# Minibinder edits against a CTP:phosphocholine cytidylyltransferase

The target was the CTP:phosphocholine cytidylyltransferase of Avibacterium paragallinarum.

Target sequence: MTNSNYLLYTEDNQKYVLRLPNQINSLLINRKYEQCNAKLASDININVETIYFNKITGVKLTKYIDDGMTLSKDSFKDQVILSMVIRTIHNLHNSQIRFNNDFNVFSEFDYYLSLLKNKNYLLKYKTDIFKIIDFLFYIKEYYQFFSRKCVPCHNDLVPENFILRKNDLFIIDWEYSGMNNPIFDFSSLFTEGNFDIYQKEFCLEKYFGKKIFLENKEHIFLDIKVYSFLQDLLWFLWTVIKEENNENFGDYAQERLDRAIRTKSGLKI

Starting binder: MKEEELKEKVKDFLKDLGFSDGSIEKTIEKFKELFDLYKENGPEKMRKIIKEIASEDPGEPELDLFLDILQDFIFEEIEQ

All structures and binding effects described here were computed, and none was measured.

## P61I

P61I was predicted to bind far worse than the starting design, the first incumbent. In the binder's fourth helix, Pro61 had rested against the target's Tyr6. With isoleucine there, no reliable complex emerged, suggesting that proline's compact ring or its backbone constraint mattered.

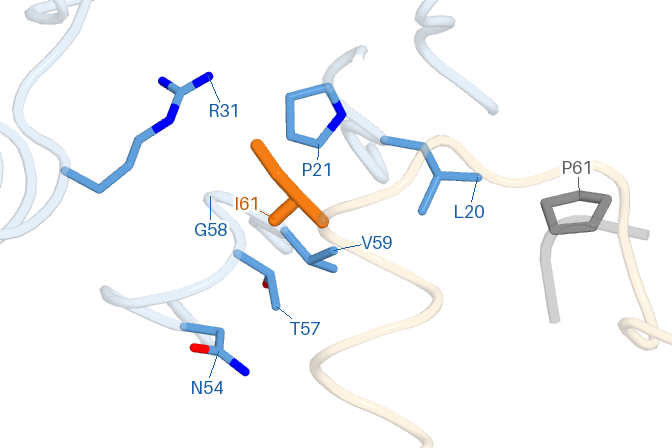
P61I near target Leu20, Pro21 and Val59, with the old side chain gray, the new one orange and target residues blue. The close-ups each come from a single predicted structure, whose polar contacts are dashed; the text follows the consensus of the predictions, so the two can differ.

## P61W

With P61W, predicted affinity was much lower. Tryptophan offered a broad aromatic face in place of proline's contact with target Tyr6, but the binder could not be placed with confidence. As with isoleucine, extra bulk or the loss of proline's rigidity may have been responsible.

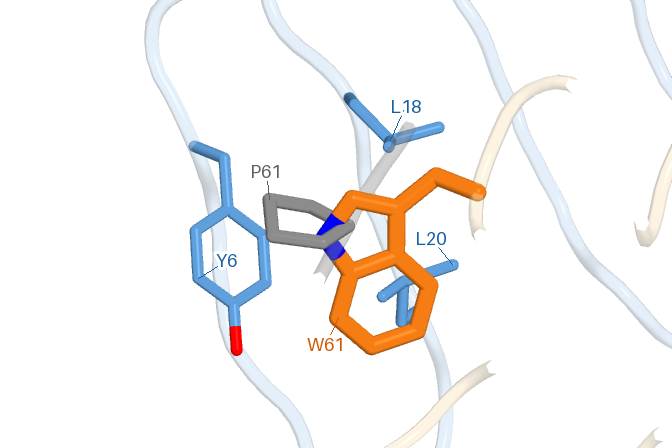
P61W with target Tyr6, Leu18 and Leu20.

## D64F and I69K

Together, D64F and I69K were predicted to be strongly deleterious. In helix 4, Asp64 had lain against target Leu20 and Ile69 against target Tyr52. The variant's binding mode was uncertain. Either a bulky ring at 64 or a charge replacing the hydrophobic contact at 69 could have been the cause.

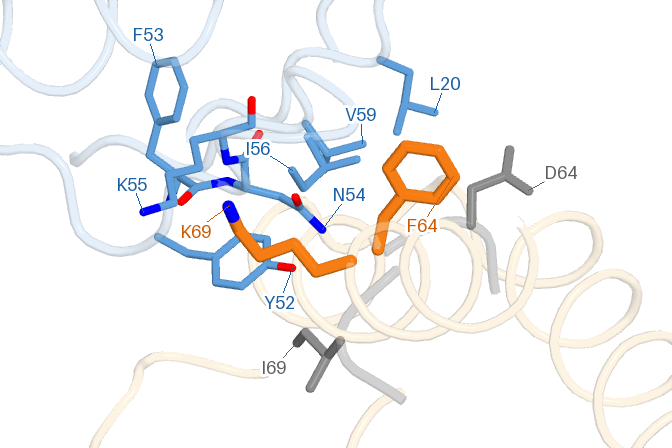
D64F and I69K with target residues including Leu20, Tyr52 and Asn54.

## K26R and D72N

The variant carrying K26R and D72N was a far poorer predicted binder. Lys26 in helix 2 had formed a salt bridge with target Glu11, and Asp72 in helix 4 had hydrogen-bonded to target Asn54. Both edits were conservative, yet no dependable pose remained, and their effects could not be separated.

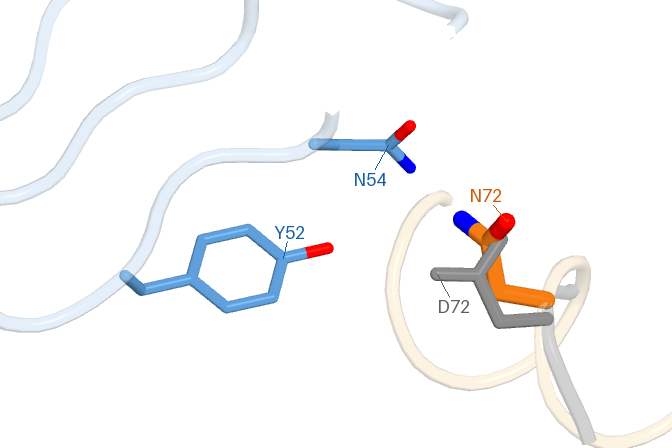
D72N with target Tyr52 and Asn54.

## D64N

D64N was predicted to be beneficial, and the variant became the incumbent. Asn64 lay against target Leu20 as the aspartate had, and a neutral amide was plausibly easier to accommodate beside that hydrocarbon. Elsewhere, binder Leu17 gained contact with target Tyr16, and binder Phe19 with target Leu8.

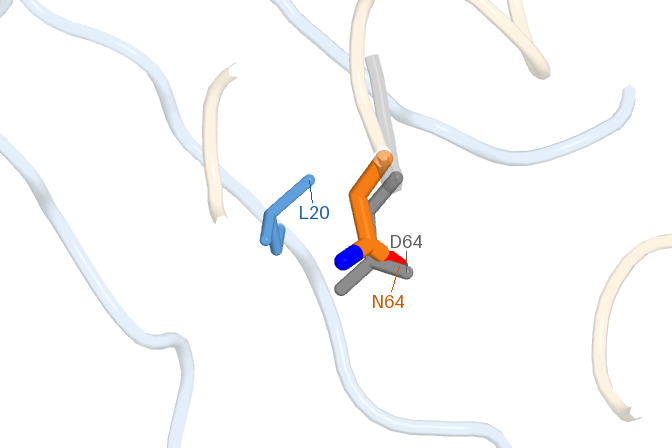
D64N beside target Leu20.

## S20T and I69L

Combining S20T with I69L lowered predicted affinity sharply. Ser20, in the loop after helix 1, had touched target Glu11, while Ile69 had met target Tyr52. The variant yielded no trustworthy complex. Threonine's added methyl or leucine's different branching may have fitted poorly, but neither was tested alone.

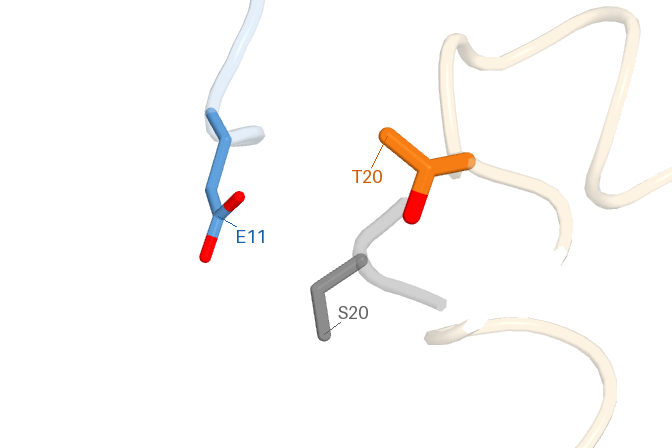
S20T beside target Glu11.

## L17F

The L17F variant was predicted to bind worse. Leu17 in helix 1 had contacted target Tyr16 and Ile51. Phenylalanine kept the Ile51 contact and a backbone hydrogen bond to Tyr16, but no longer packed against that tyrosine.

The binder also lost a backbone hydrogen bond from Gly18 to target Glu11, along with contacts from Phe19 to target Leu8 and Arg47 to target Ile56. The larger ring probably disturbed the seating of the adjoining loop.

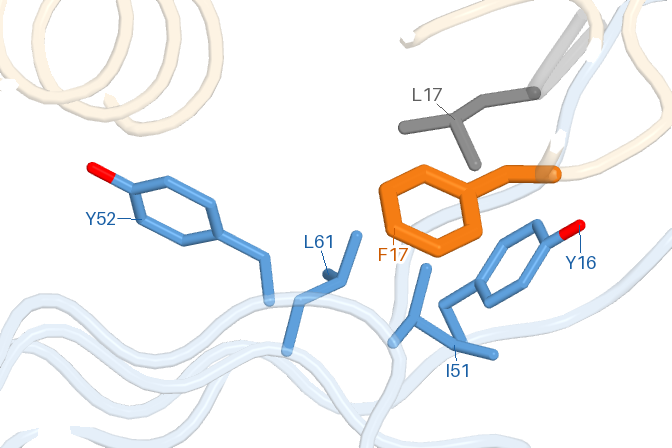
L17F among target Tyr16, Ile51, Tyr52 and Leu61.

## D72M

D72M proved highly deleterious in the prediction. In the incumbent, Asp72 had sat against target Tyr52 and Asn54, whereas methionine left the pose unresolved. A short polar side chain seemed better suited to these hydrogen-bonding neighbors than a long hydrophobic one.

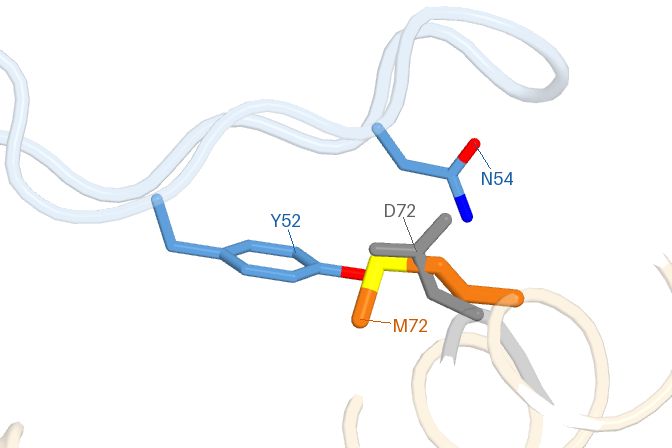
D72M with target Tyr52 and Asn54.

## I28L and I69V

The pair I28L and I69V gave a better predicted binder, and both edits were carried forward. Position 28 in helix 2 had no consistent target contact before or after. Val69 preserved the packing against target Tyr52 with one carbon fewer. A neater fit there or altered packing within the binder could explain the gain, so neither edit could be credited alone.

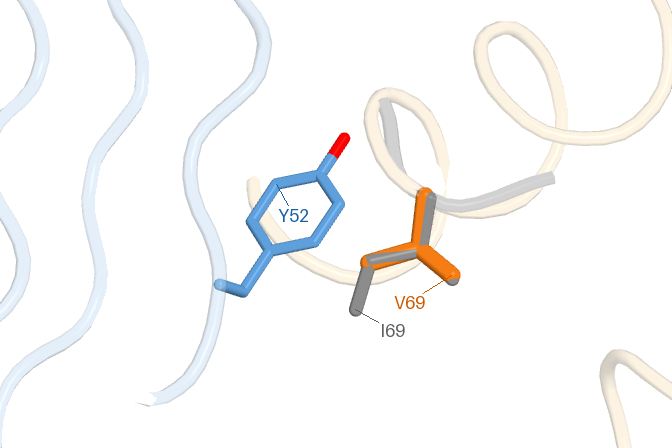
I69V beside target Tyr52.

## E76L

Predicted affinity fell steeply with E76L. Glu76 in helix 4 had only grazed target Lys55, and leucine made no lasting contact. Losing a negative charge near that lysine may have mattered, although so faint a contact hardly explained the size of the drop.

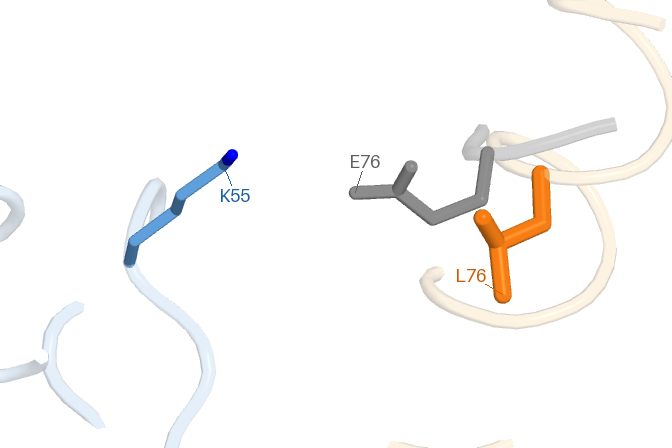
E76L near target Lys55.

## I49K

I49K was predicted to bind better and was kept in the new incumbent. Neither isoleucine nor lysine at this helix 3 position engaged the target consistently, but binder Pro61 picked up a contact with target Leu8. The benefit was presumably indirect, perhaps through a small adjustment of the binder's helices.

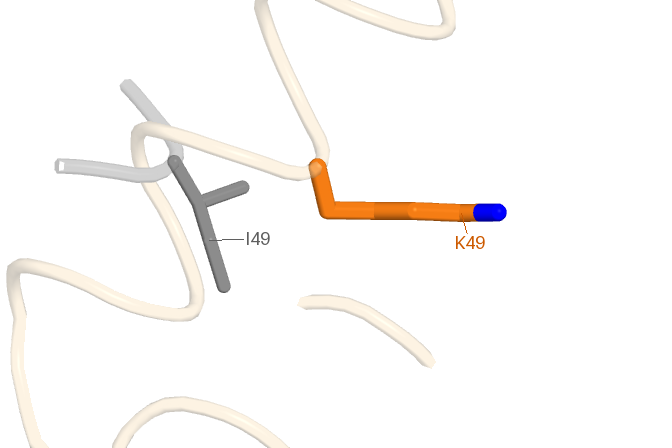
I49K, with no target residue close enough to be drawn.

## F75D

F75D was predicted to be roughly neutral, and the incumbent stayed. Phe75 in helix 4 had leaned on target Ile56, which aspartate only brushed. That hydrophobic contact apparently contributed little.

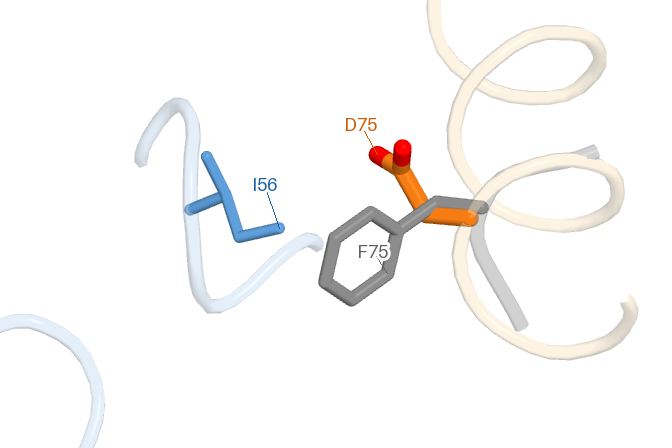
F75D beside target Ile56.

## N41E and F75D

With N41E and F75D together, predicted affinity was about the same, and neither edit was kept. Position 41 in helix 2 made no regular target contact as either residue. Asp75 did pack against target Ile56 this time, again suggesting that an aromatic ring was dispensable there.

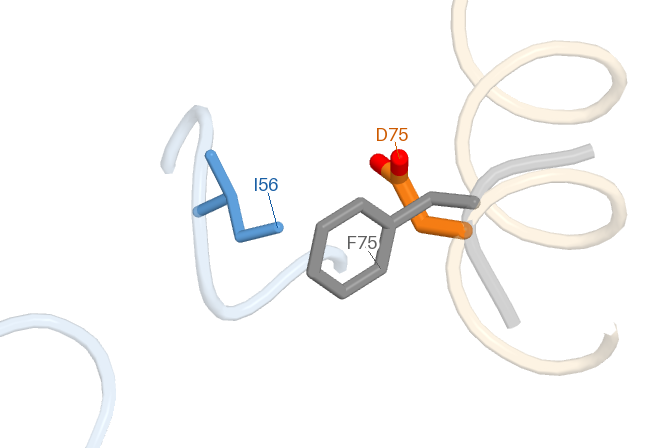
F75D with target Ile56.

## D57N and I78E

D57N with I78E was predicted to bind about as well as the incumbent, which was retained. Position 57 in a loop and position 78 in helix 4 had no sustained target contact before or after, consistent with their tolerating this pair of charge changes.

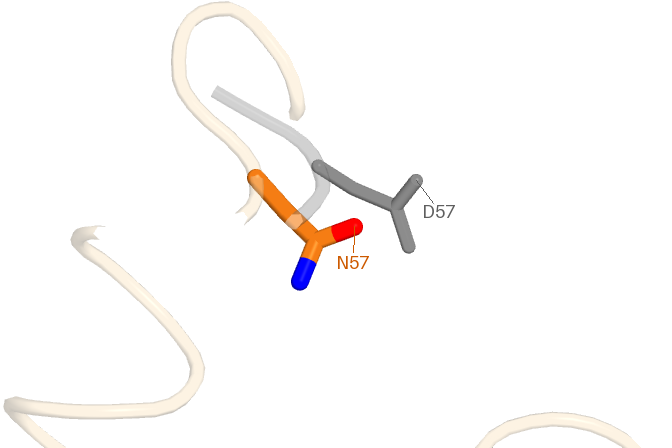
D57N, with no target residue near enough to be shown.

## Q71L

The Q71L variant was a much poorer predicted binder. Gln71 in helix 4 had lightly touched target Asn54 and Thr57. Leucine lost those contacts, and the binder shifted.

Binder Leu17 left target Ile51 for target Leu61 and gained a backbone hydrogen bond to target Thr10. The backbone hydrogen bond to target Glu11 passed from binder Gly18 to Ser20, and binder Phe19 lost target Leu8. Glutamine's polar amide may have helped maintain the earlier alignment.

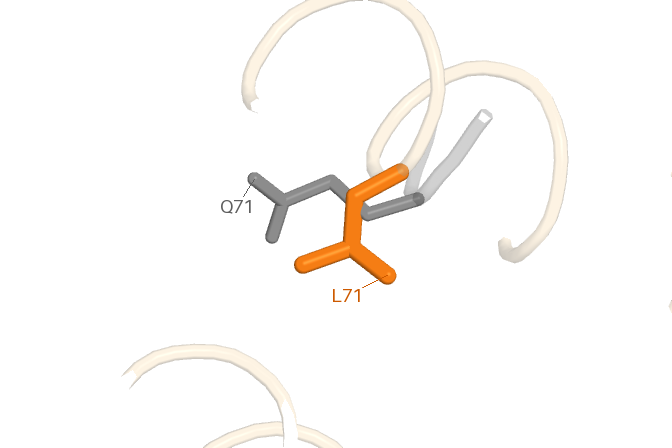
Q71L, with no target residue within drawing range.

## F13A

F13A was predicted to be deleterious. Phe13 in helix 1 had packed against target Tyr52, and alanine no longer made steady contact. A methyl group was probably too small to replace the ring's hydrophobic surface.

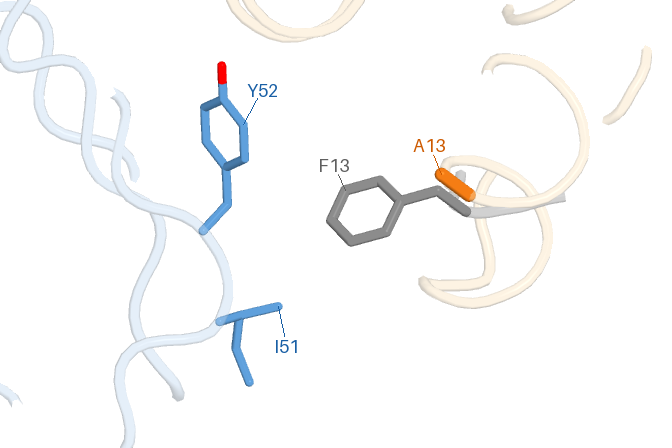
F13A with target Ile51 and Tyr52.

## E60D

E60D left predicted affinity essentially unchanged and was not adopted. This loop position had no persistent target contact with either residue, and the edit shortened the side chain while keeping its charge.

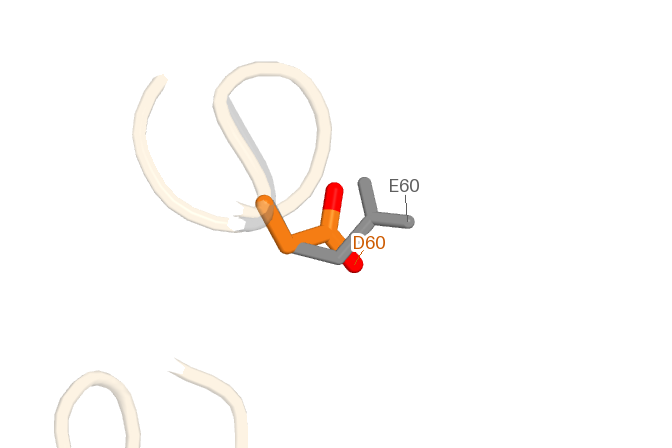
E60D, with no target residue close enough to appear.

## What the target wants from a binder

The best design carried I28L, I49K, D64N and I69V. It was predicted to bind far better than the start, with a confidently modelled interface.

Final binder: MKEEELKEKVKDFLKDLGFSDGSIEKTLEKFKELFDLYKENGPEKMRKKIKEIASEDPGEPELNLFLDVLQDFIFEEIEQ

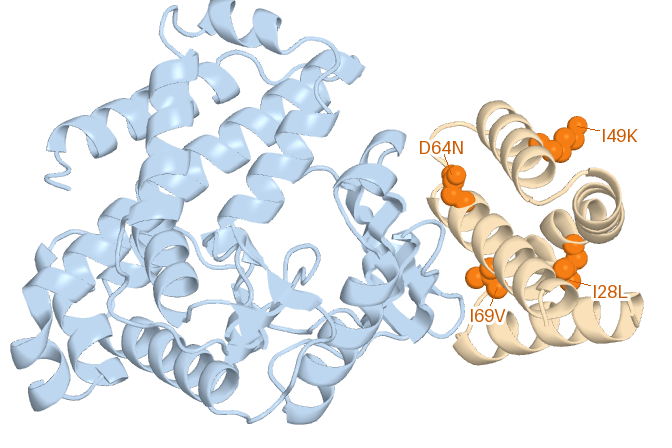
The whole final complex, with the target pale blue, the binder pale orange and side chains that differ from the start as orange spheres.

The predictions favored a hydrophobic surface laid against the target's strands, centered on target Tyr52. The binder's Phe13, Leu65 and Val69 all met that ring, with Leu65 also reaching target Leu18 and Leu61. Binder Asp68 hydrogen-bonded to target Tyr52, Asn54 and Thr57, though neither it nor Leu65 was ever edited.

Nearby, binder Leu17 contacted target Tyr16 and Ile51, and the following loop placed Gly18 and Ser20 at target Glu11 and Phe19 against target Leu8, Thr10 and Tyr16. The predictions preferred a large side chain at binder position 13, leucine over phenylalanine at 17, proline at 61 against target Tyr6 and Leu8, and a neutral amide over aspartate at 64 beside target Leu20. Lysine at 49 was favored without direct contact, while position 75 tolerated aspartate.

The predictions argued against adding bulk at 17 or 61 and against shrinking Phe13. They also disfavored hydrophobic replacements for binder Gln71, Asp72 and Glu76, which lay near the target's polar Asn54, Lys55 and Thr57. Even where those contacts looked faint, keeping the polar side chains gave much better predicted binding.